Engineer: How does a binder cover exposed leucines when charged side chains lie right beside them? That is the problem at this site on a response regulator from Rhizobium meliloti, where a helix bearing leucines and glutamates runs next to a strand, with a lysine nearby.

The target sequence is: MQSITIVLVGDEGLLLLEFEEALTAGGFDVVCFSSGAKAITYLASKGCRAEGVVTDIRLSDPSTNGWAVARIARNTATEMAVVYISGDSAAEWAINGVPNSMMLEKPFAMAEMITAVDQLLNDRSTGPASA

The starting minibinder, 94 residues long, is: SSPVEAALLRNPDFREARRIPNVEVDVDGDHVVIRFGDDDDEALQASAAILRAIRANPGEMDITISAEPAARSSAEALAEVLRRRFGDRVTLLQ

Here is the predicted structure of the unmutated complex.
Amino acid sequence: MQSITIVLVGDEGLLLLEFEEALTAGGFDVVCFSSGAKAITYLASKGCRAEGVVTDIRLSDPSTNGWAVARIARNTATEMAVVYISGDSAAEWAINGVPNSMMLEKPFAMAEMITAVDQLLNDRSTGPASA
Amino acid sequence: SSPVEAALLRNPDFREARRIPNVEVDVDGDHVVIRFGDDDDEALQASAAILRAIRANPGEMDITISAEPAARSSAEALAEVLRRRFGDRVTLLQ
Repeated sequence: MQSITIVLVGDEGLLLLEFEEALTAGGFDVVCFSSGAKAITYLASKGCRAEGVVTDIRLSDPSTNGWAVARIARNTATEMAVVYISGDSAAEWAINGVPNSMMLEKPFAMAEMITAVDQLLNDRSTGPASA
Repeated sequence: SSPVEAALLRNPDFREARRIPNVEVDVDGDHVVIRFGDDDDEALQASAAILRAIRANPGEMDITISAEPAARSSAEALAEVLRRRFGDRVTLLQ
């Protein structure tokens, strides 16, 4: 029985390790990246088994951002669960976010992140995402 | 020789951390020594794996962390998380 793999992308090391700890406690396998470019390479690879991505929208890597990370993830797996993390307003999410994704605005409780991931994974099997 | 050492050395996540380029992780008795080279992404990936391995091991341990300047951010993050369980038994060099 394999755990579900979540890719976690951000540029704040302590916050990433706290997110990783929370997701692992929630029963997930986690792969962390502080580089958007490396995350995209992993997500595009044939060996990628990720079923969800949690990504900051703004990344310190000038070559990419969380919007691009999510689009590559959805090219790899069309039902990829996507949660964006933002310190800014939600306006760009309506324009740039992949369909059937969620956005969490900082600050948020770790339980909110776990709930968002669980809801998106659960929705893959119950149908709203297919509409 | 110690149960902590034996458990960590056979732990899959600990082995994963030891395979990451420019990362040195070792254990001698109850003392875990971690050295990060000059790549913060590698240090972050190793930190996540090390934390998973340590969470699976309930024993007491002393932890020493060092890092090249480029990986200092991940080293500081790892030390802060580990201090929540181990307090002053975590030493971040430099």

Analyst: Nonpolar surface favors burial, while charges need water or a polar partner, so each replacement has to be read against both demands. All structures and binding effects here are computed, not measured. Each variant is built on the current lead and compared with it, beginning with the starting design.

Engineer: What happens with D41->E/R52->Y/V81->I, spread over the binder's third and fourth helices?

Analyst: The modelled interaction gets much weaker. In the lead, D41 hydrogen-bonds to the target's S34 and S35 and forms a salt bridge with its K38, R52 pairs with target E20, and V81 only grazes the target helix. The variant cannot be placed reliably. A longer acid may misalign the hydrogen bonds, and tyrosine cannot supply arginine's charge, but the three effects are not separable.

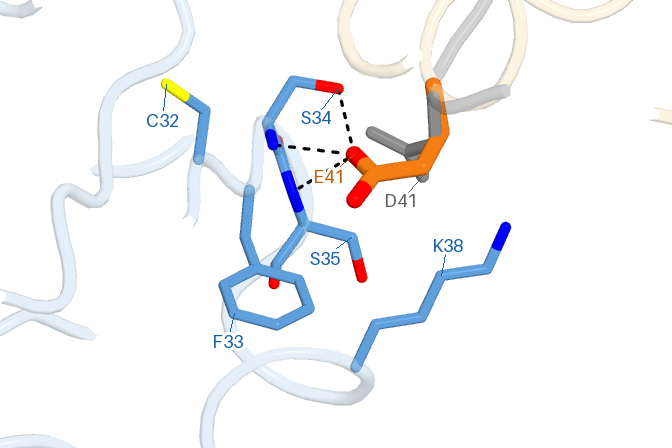
D41->E is shown with the old side chain in gray, the new one in orange, and target residues, including S34, S35 and K38, in blue. Here and below, any dashes link polar atoms that lie close in one sampled model; the description keeps to bonds found in a majority of the models.

Engineer: And L44->F alone, in the third helix?

Analyst: That is a predicted loss. L44 nestles against the target's L17, C32, F33 and S34, between helix and strand. With phenylalanine, no dependable binding arrangement emerges. Both side chains are hydrophobic, so the likely difficulty is the ring's size and flat shape.

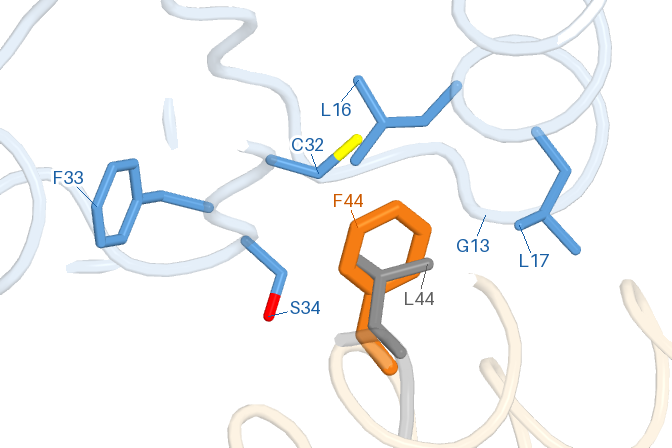
L44->F is shown with target residues including L17, C32, F33 and S34.

Engineer: How does D39->L/Q45->R/L51->P fare?

Analyst: Predicted binding is sharply reduced. The binder's loop residue D39 normally pairs with target K38, while in the third helix Q45 skims target C32 and F33, and L51 rests on target L17. The variant's position is uncertain. Leucine removes a charge and proline tends to disrupt helices, so either could contribute, as could the new arginine.

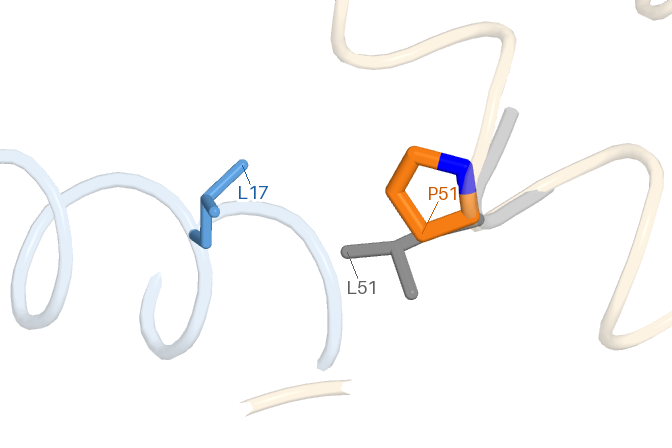
L51->P is shown near target L17, with the variant laid onto the earlier design's pose.

Engineer: What about A48->K, also in the third helix?

Analyst: It weakens the modelled interaction. A48 lies against target E20, so lysine might seem to offer a salt bridge, but there is no trustworthy pose to support one. Alanine may occupy a gap too tight for a long side chain, whatever its charge.

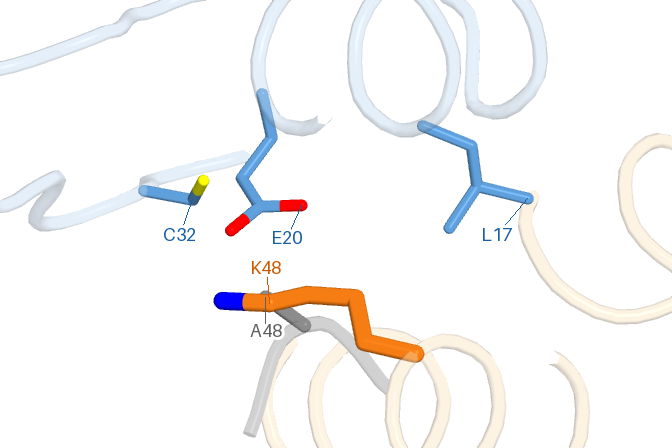
A48->K is shown with target L17, E20 and C32.

Engineer: What comes of L44->Y/A48->S/R55->L, all along that helix?

Analyst: A large predicted loss, so the starting design remains the lead. There, L44 meets the target's strand, A48 touches its E20, and R55 pairs with E20 while lying across target E21 and T24. The new contacts cannot be assigned with confidence. Tyrosine may share phenylalanine's difficulty at 44, and leucine cannot form a salt bridge, but no replacement can be singled out.

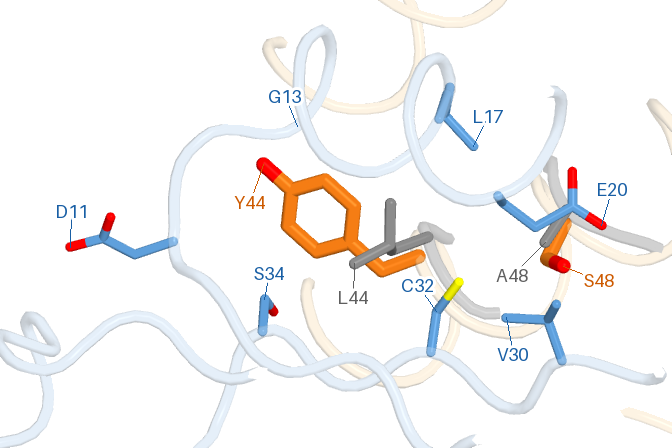
L44->Y/A48->S is overlaid on the earlier design's pose, with target residues including L17, E20, C32 and S34.

Engineer: What does S74->M do in the binder's fourth helix?

Analyst: Predicted binding is improved, and this variant becomes the current lead. Serine has no steady partner, whereas methionine reaches the target's G13 and L17. Glycine has no side chain, so it plausibly leaves a hollow that a flexible, nonpolar chain can fill. The gain comes even though binder D39 loses its salt bridge to K38, D41 its hydrogen bond to the S35 backbone, and L44 its contact with L17.

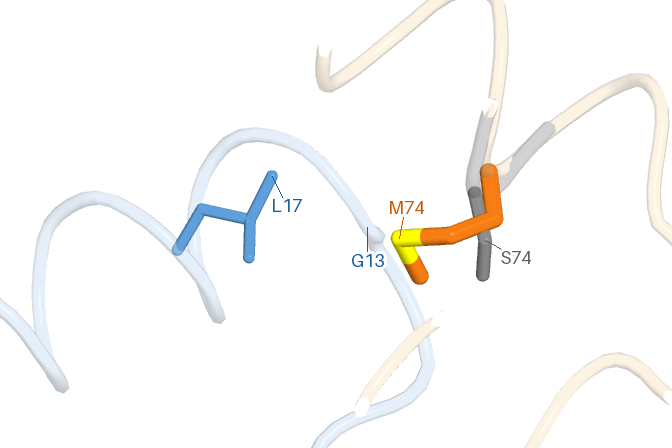
S74->M is shown beside target G13 and L17.

Engineer: With M74 carried forward, what about D41->N/V81->Y/T91->I?

Analyst: The modelled interaction gets stronger, and all three replacements enter the lead. V81 by now touches target L17, but tyrosine spreads over L14, L17, E18 and E21 and hydrogen-bonds to E21. A ring tipped with a hydroxyl seems well suited to that mixed surface. N41 keeps the hydrogen bonds to target S34 but gives up the salt bridge to K38. Position 91, on a binder strand, has no steady target contact before or after.

Elsewhere, binder D39 regains K38, D40 hydrogen-bonds to S34, and L78 meets L17 as S47 leaves it. Tyrosine is a tempting explanation, but this result belongs to the trio.

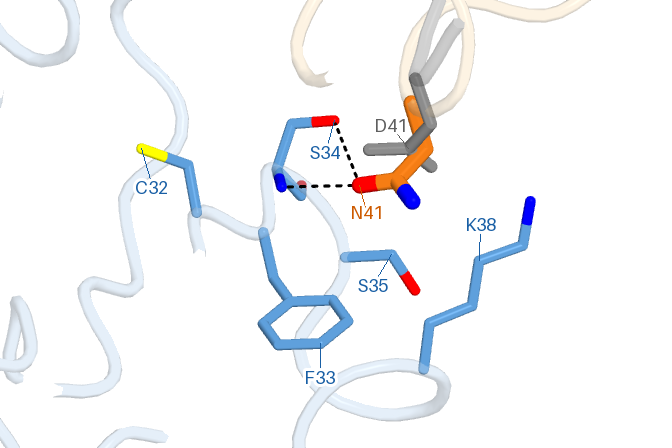
D41->N is shown with target residues including S34, S35 and K38.

Engineer: How does that lead respond to L51->A in the third helix?

Analyst: With a predicted gain, so A51 is kept. Leucine touches target L17, while alanine has no lasting contact. Binder R52 now lies against target E20, although N41 loses one hydrogen bond to S34 and Y81 loses its contact with E18. These contacts do not readily explain the gain. Perhaps a smaller side chain lets its neighbors settle more comfortably.

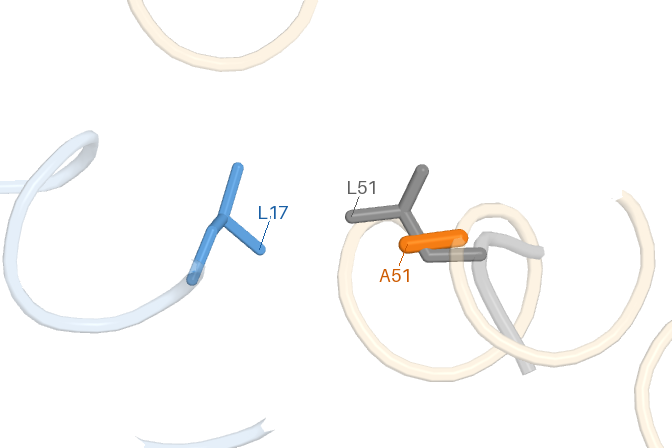
L51->A is shown next to target L17.

Engineer: What is the result of R55->Y/M74->Q/E80->S?

Analyst: Predicted binding is greatly reduced. In the lead, R55 pairs with target E20, M74 covers G13 and L17, and the fourth helix's E80 leans on target L14. The variant has no convincing placement. Removing a positive charge while making position 74 more polar could undermine both helices' contacts, though each replacement's share is unknown.

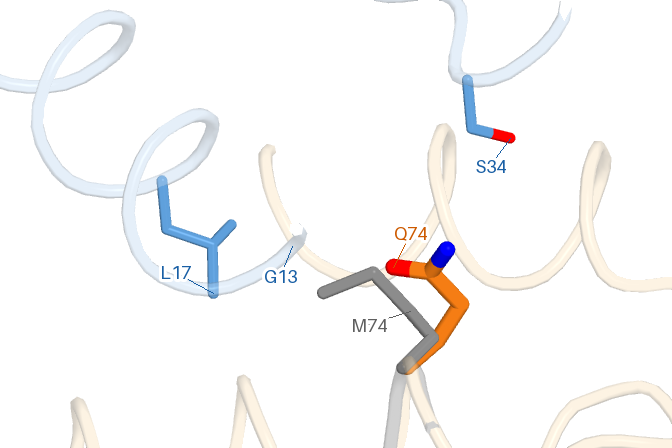
M74->Q is superimposed on the earlier design's pose, near target G13, L17 and S34.

Engineer: And R55->H by itself?

Analyst: The predicted loss is large. Arginine forms a salt bridge with target E20 and lies against E21, but histidine holds neither, and a new contact between binder S47 and target L17 does not compensate. Histidine is shorter and mostly uncharged at neutral pH, which suggests that this position needs reach, positive charge or both.

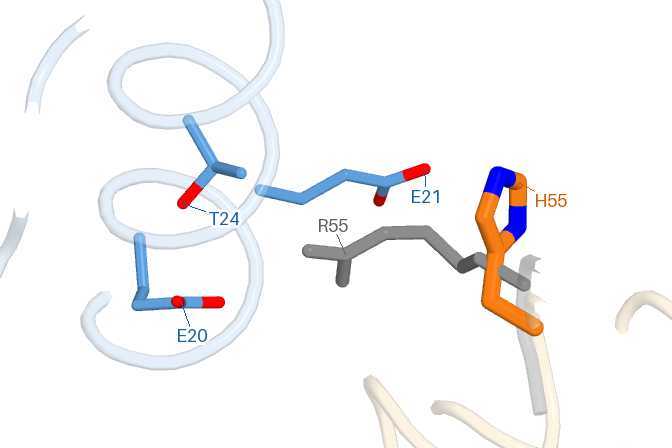
R55->H is shown with target E20, E21 and T24.

Engineer: Where does D40->P/R52->A/Y81->R take things?

Analyst: To a much weaker modelled interaction. The lead uses D40 to hydrogen-bond with target S34, R52 to pair with E20, and Y81 to cover L14 and L17 while bonding to E21. No reliable complex emerges for the variant. Arginine at 81 might suit the nearby glutamates, but any benefit could be outweighed by losing the ring, the R52 charge or the D40 hydrogen bond.

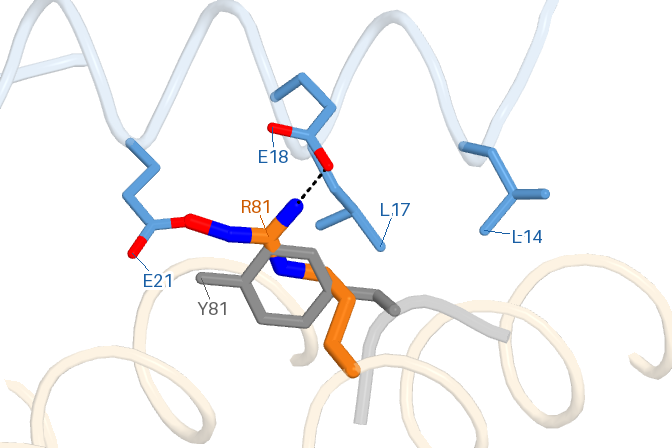
Y81->R is shown with target L14, L17, E18 and E21.

Engineer: What about Q45->T in the third helix?

Analyst: Predicted binding is essentially unchanged, and the lead keeps Q45. Glutamine only brushes the target's C32 and F33, and threonine makes no steady contact, so there seems to be little at stake in this exchange.

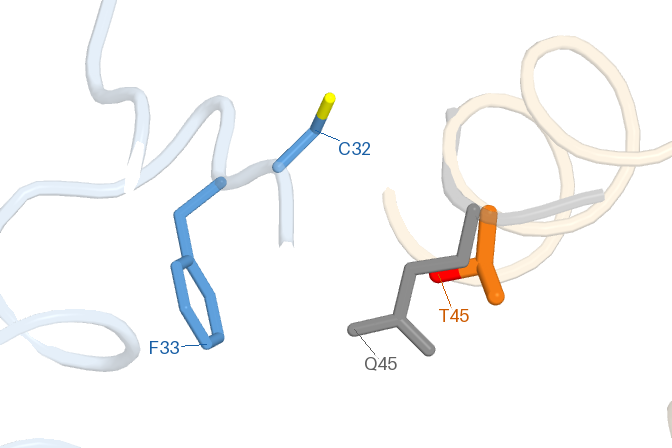
Q45->T is shown near target C32 and F33.

Engineer: How does Y81->N compare with the current lead?

Analyst: The modelled interaction gets weaker. Asparagine still touches target L17, but loses L14 and E21, including the hydrogen bond. This single replacement supports a role for the tyrosine itself: a short polar side chain apparently cannot span the same patch.

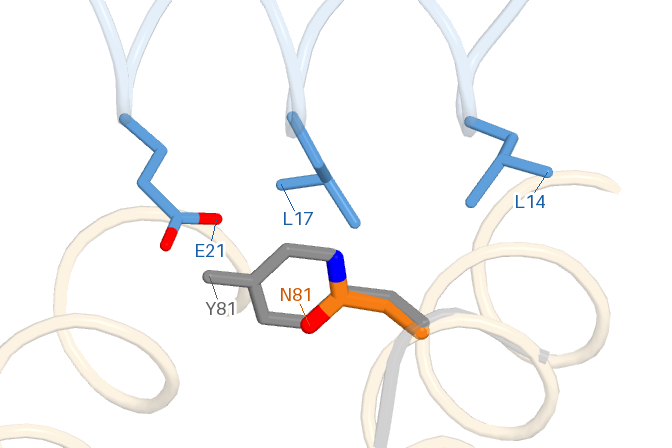
Y81->N is shown with target L14, L17 and E21.

Engineer: What follows from M74->F?

Analyst: A large predicted loss. Phenylalanine stays on target G13 but trades L17 for S34, and binder D40 loses its hydrogen bond to that serine. Hydrophobicity alone seems insufficient. Methionine can probably bend toward L17 in a way that a rigid ring cannot.

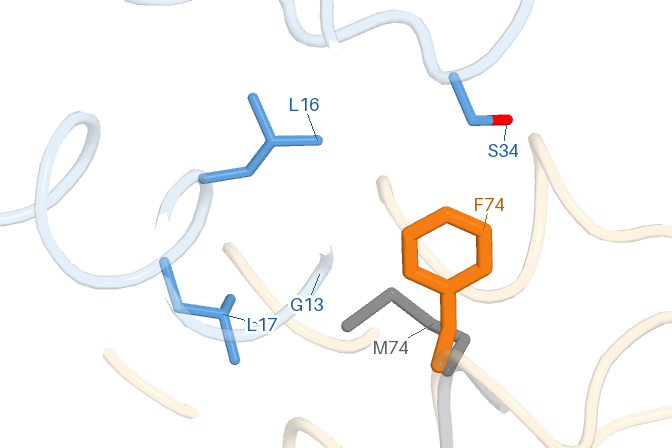
M74->F is shown with target G13, L16, L17 and S34.

Engineer: And Q45->Y?

Analyst: Predicted binding is reduced. Tyrosine turns glutamine's glancing approach to target C32 and F33 into no steady contact at all, and the salt bridge from binder D39 to target K38 disappears. Since threonine is tolerated here, the bulky ring may disturb the interface indirectly, but its own contacts do not show how.

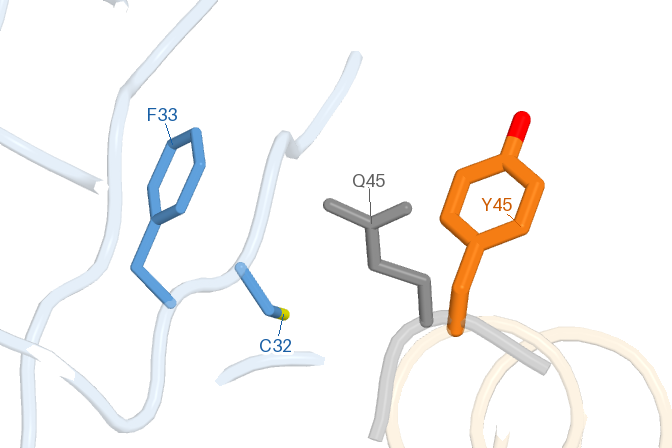
Q45->Y is shown beside target C32 and F33.

Engineer: What happens with R55->H/M74->R/E80->N?

Analyst: The modelled interaction becomes far weaker. The lead's residues engage target E20 and E21, G13 and L17, and L14, respectively, while the variant's contacts are too uncertain to describe. R55->H already causes a large predicted loss alone. A charge at 74 may also suit its nonpolar surroundings poorly, but this variant cannot establish that, or the effect of N80.

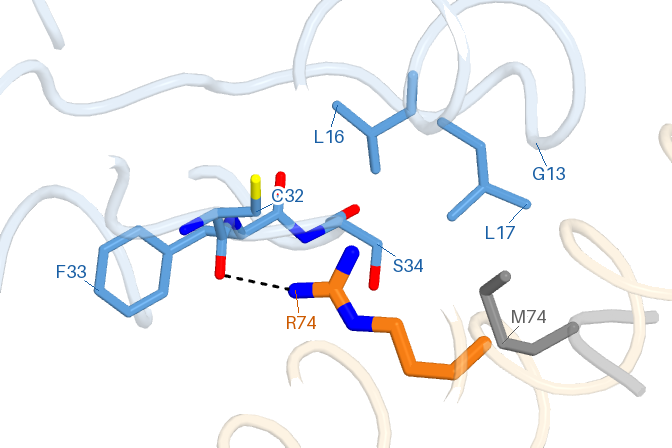
M74->R is shown with target residues including G13, L16, L17 and S34.

Engineer: How does Y81->L turn out?

Analyst: It gives a predicted loss. Leucine preserves the contacts with target L14 and L17 but neither touches nor hydrogen-bonds to E21. Binder S47 picks up L17 and R55 gains a salt bridge to E21, without making up the difference. Together with the asparagine result, this suggests that tyrosine's value lies in combining nonpolar coverage with a polar tip.

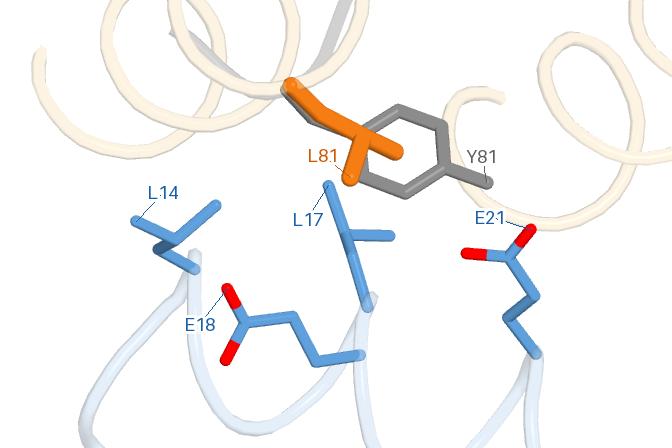
Y81->L is shown with target L14, L17, E18 and E21.

Engineer: Which design comes out best overall?

Analyst: The one carrying D41->N/L51->A/S74->M/V81->Y/T91->I. Its predicted binding is greatly improved over the start, and its interface is modelled with confidence.

Its sequence is: SSPVEAALLRNPDFREARRIPNVEVDVDGDHVVIRFGDDDNEALQASAAIARAIRANPGEMDITISAEPAARSMAEALAEYLRRRFGDRVILLQ

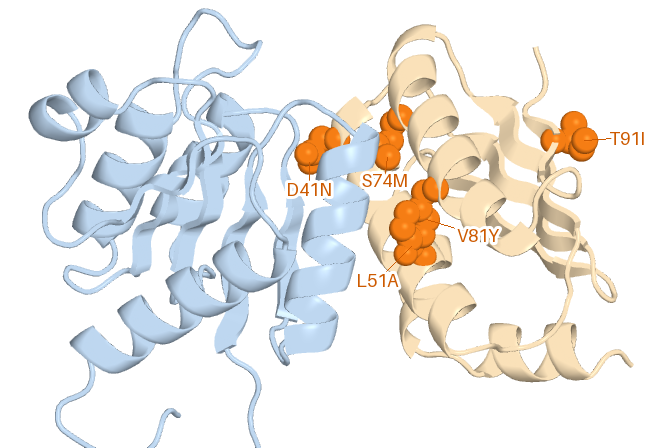
The whole final complex is shown with the target in pale blue, the binder in pale orange, and side chains that differ from the start as orange spheres.

Engineer: So what does this target want from a binder?

Analyst: The predictions favor a closely fitted nonpolar center with polar partners around it. On the binder's fourth helix, M74, A77, L78, E80 and Y81 cover the target's G13, L14 and L17. The best supported choices are flexible, nonpolar methionine at 74 and tyrosine at 81, which also hydrogen-bonds to target E21. On the third helix, they favor leucine at 44 against the target's strand, small residues at 48 and 51, and a long positive side chain at 55 for target E20.

Binder R52 also pairs with E20, R84 pairs with target E18, and D39, D40 and N41 engage target S34 and K38, though no variant isolates those five positions. The predictions argue against aromatic rings at 44, 45 and 74, lysine at 48, histidine at 55, and side chains at 81 that offer only the nonpolar or only the polar part of tyrosine's chemistry.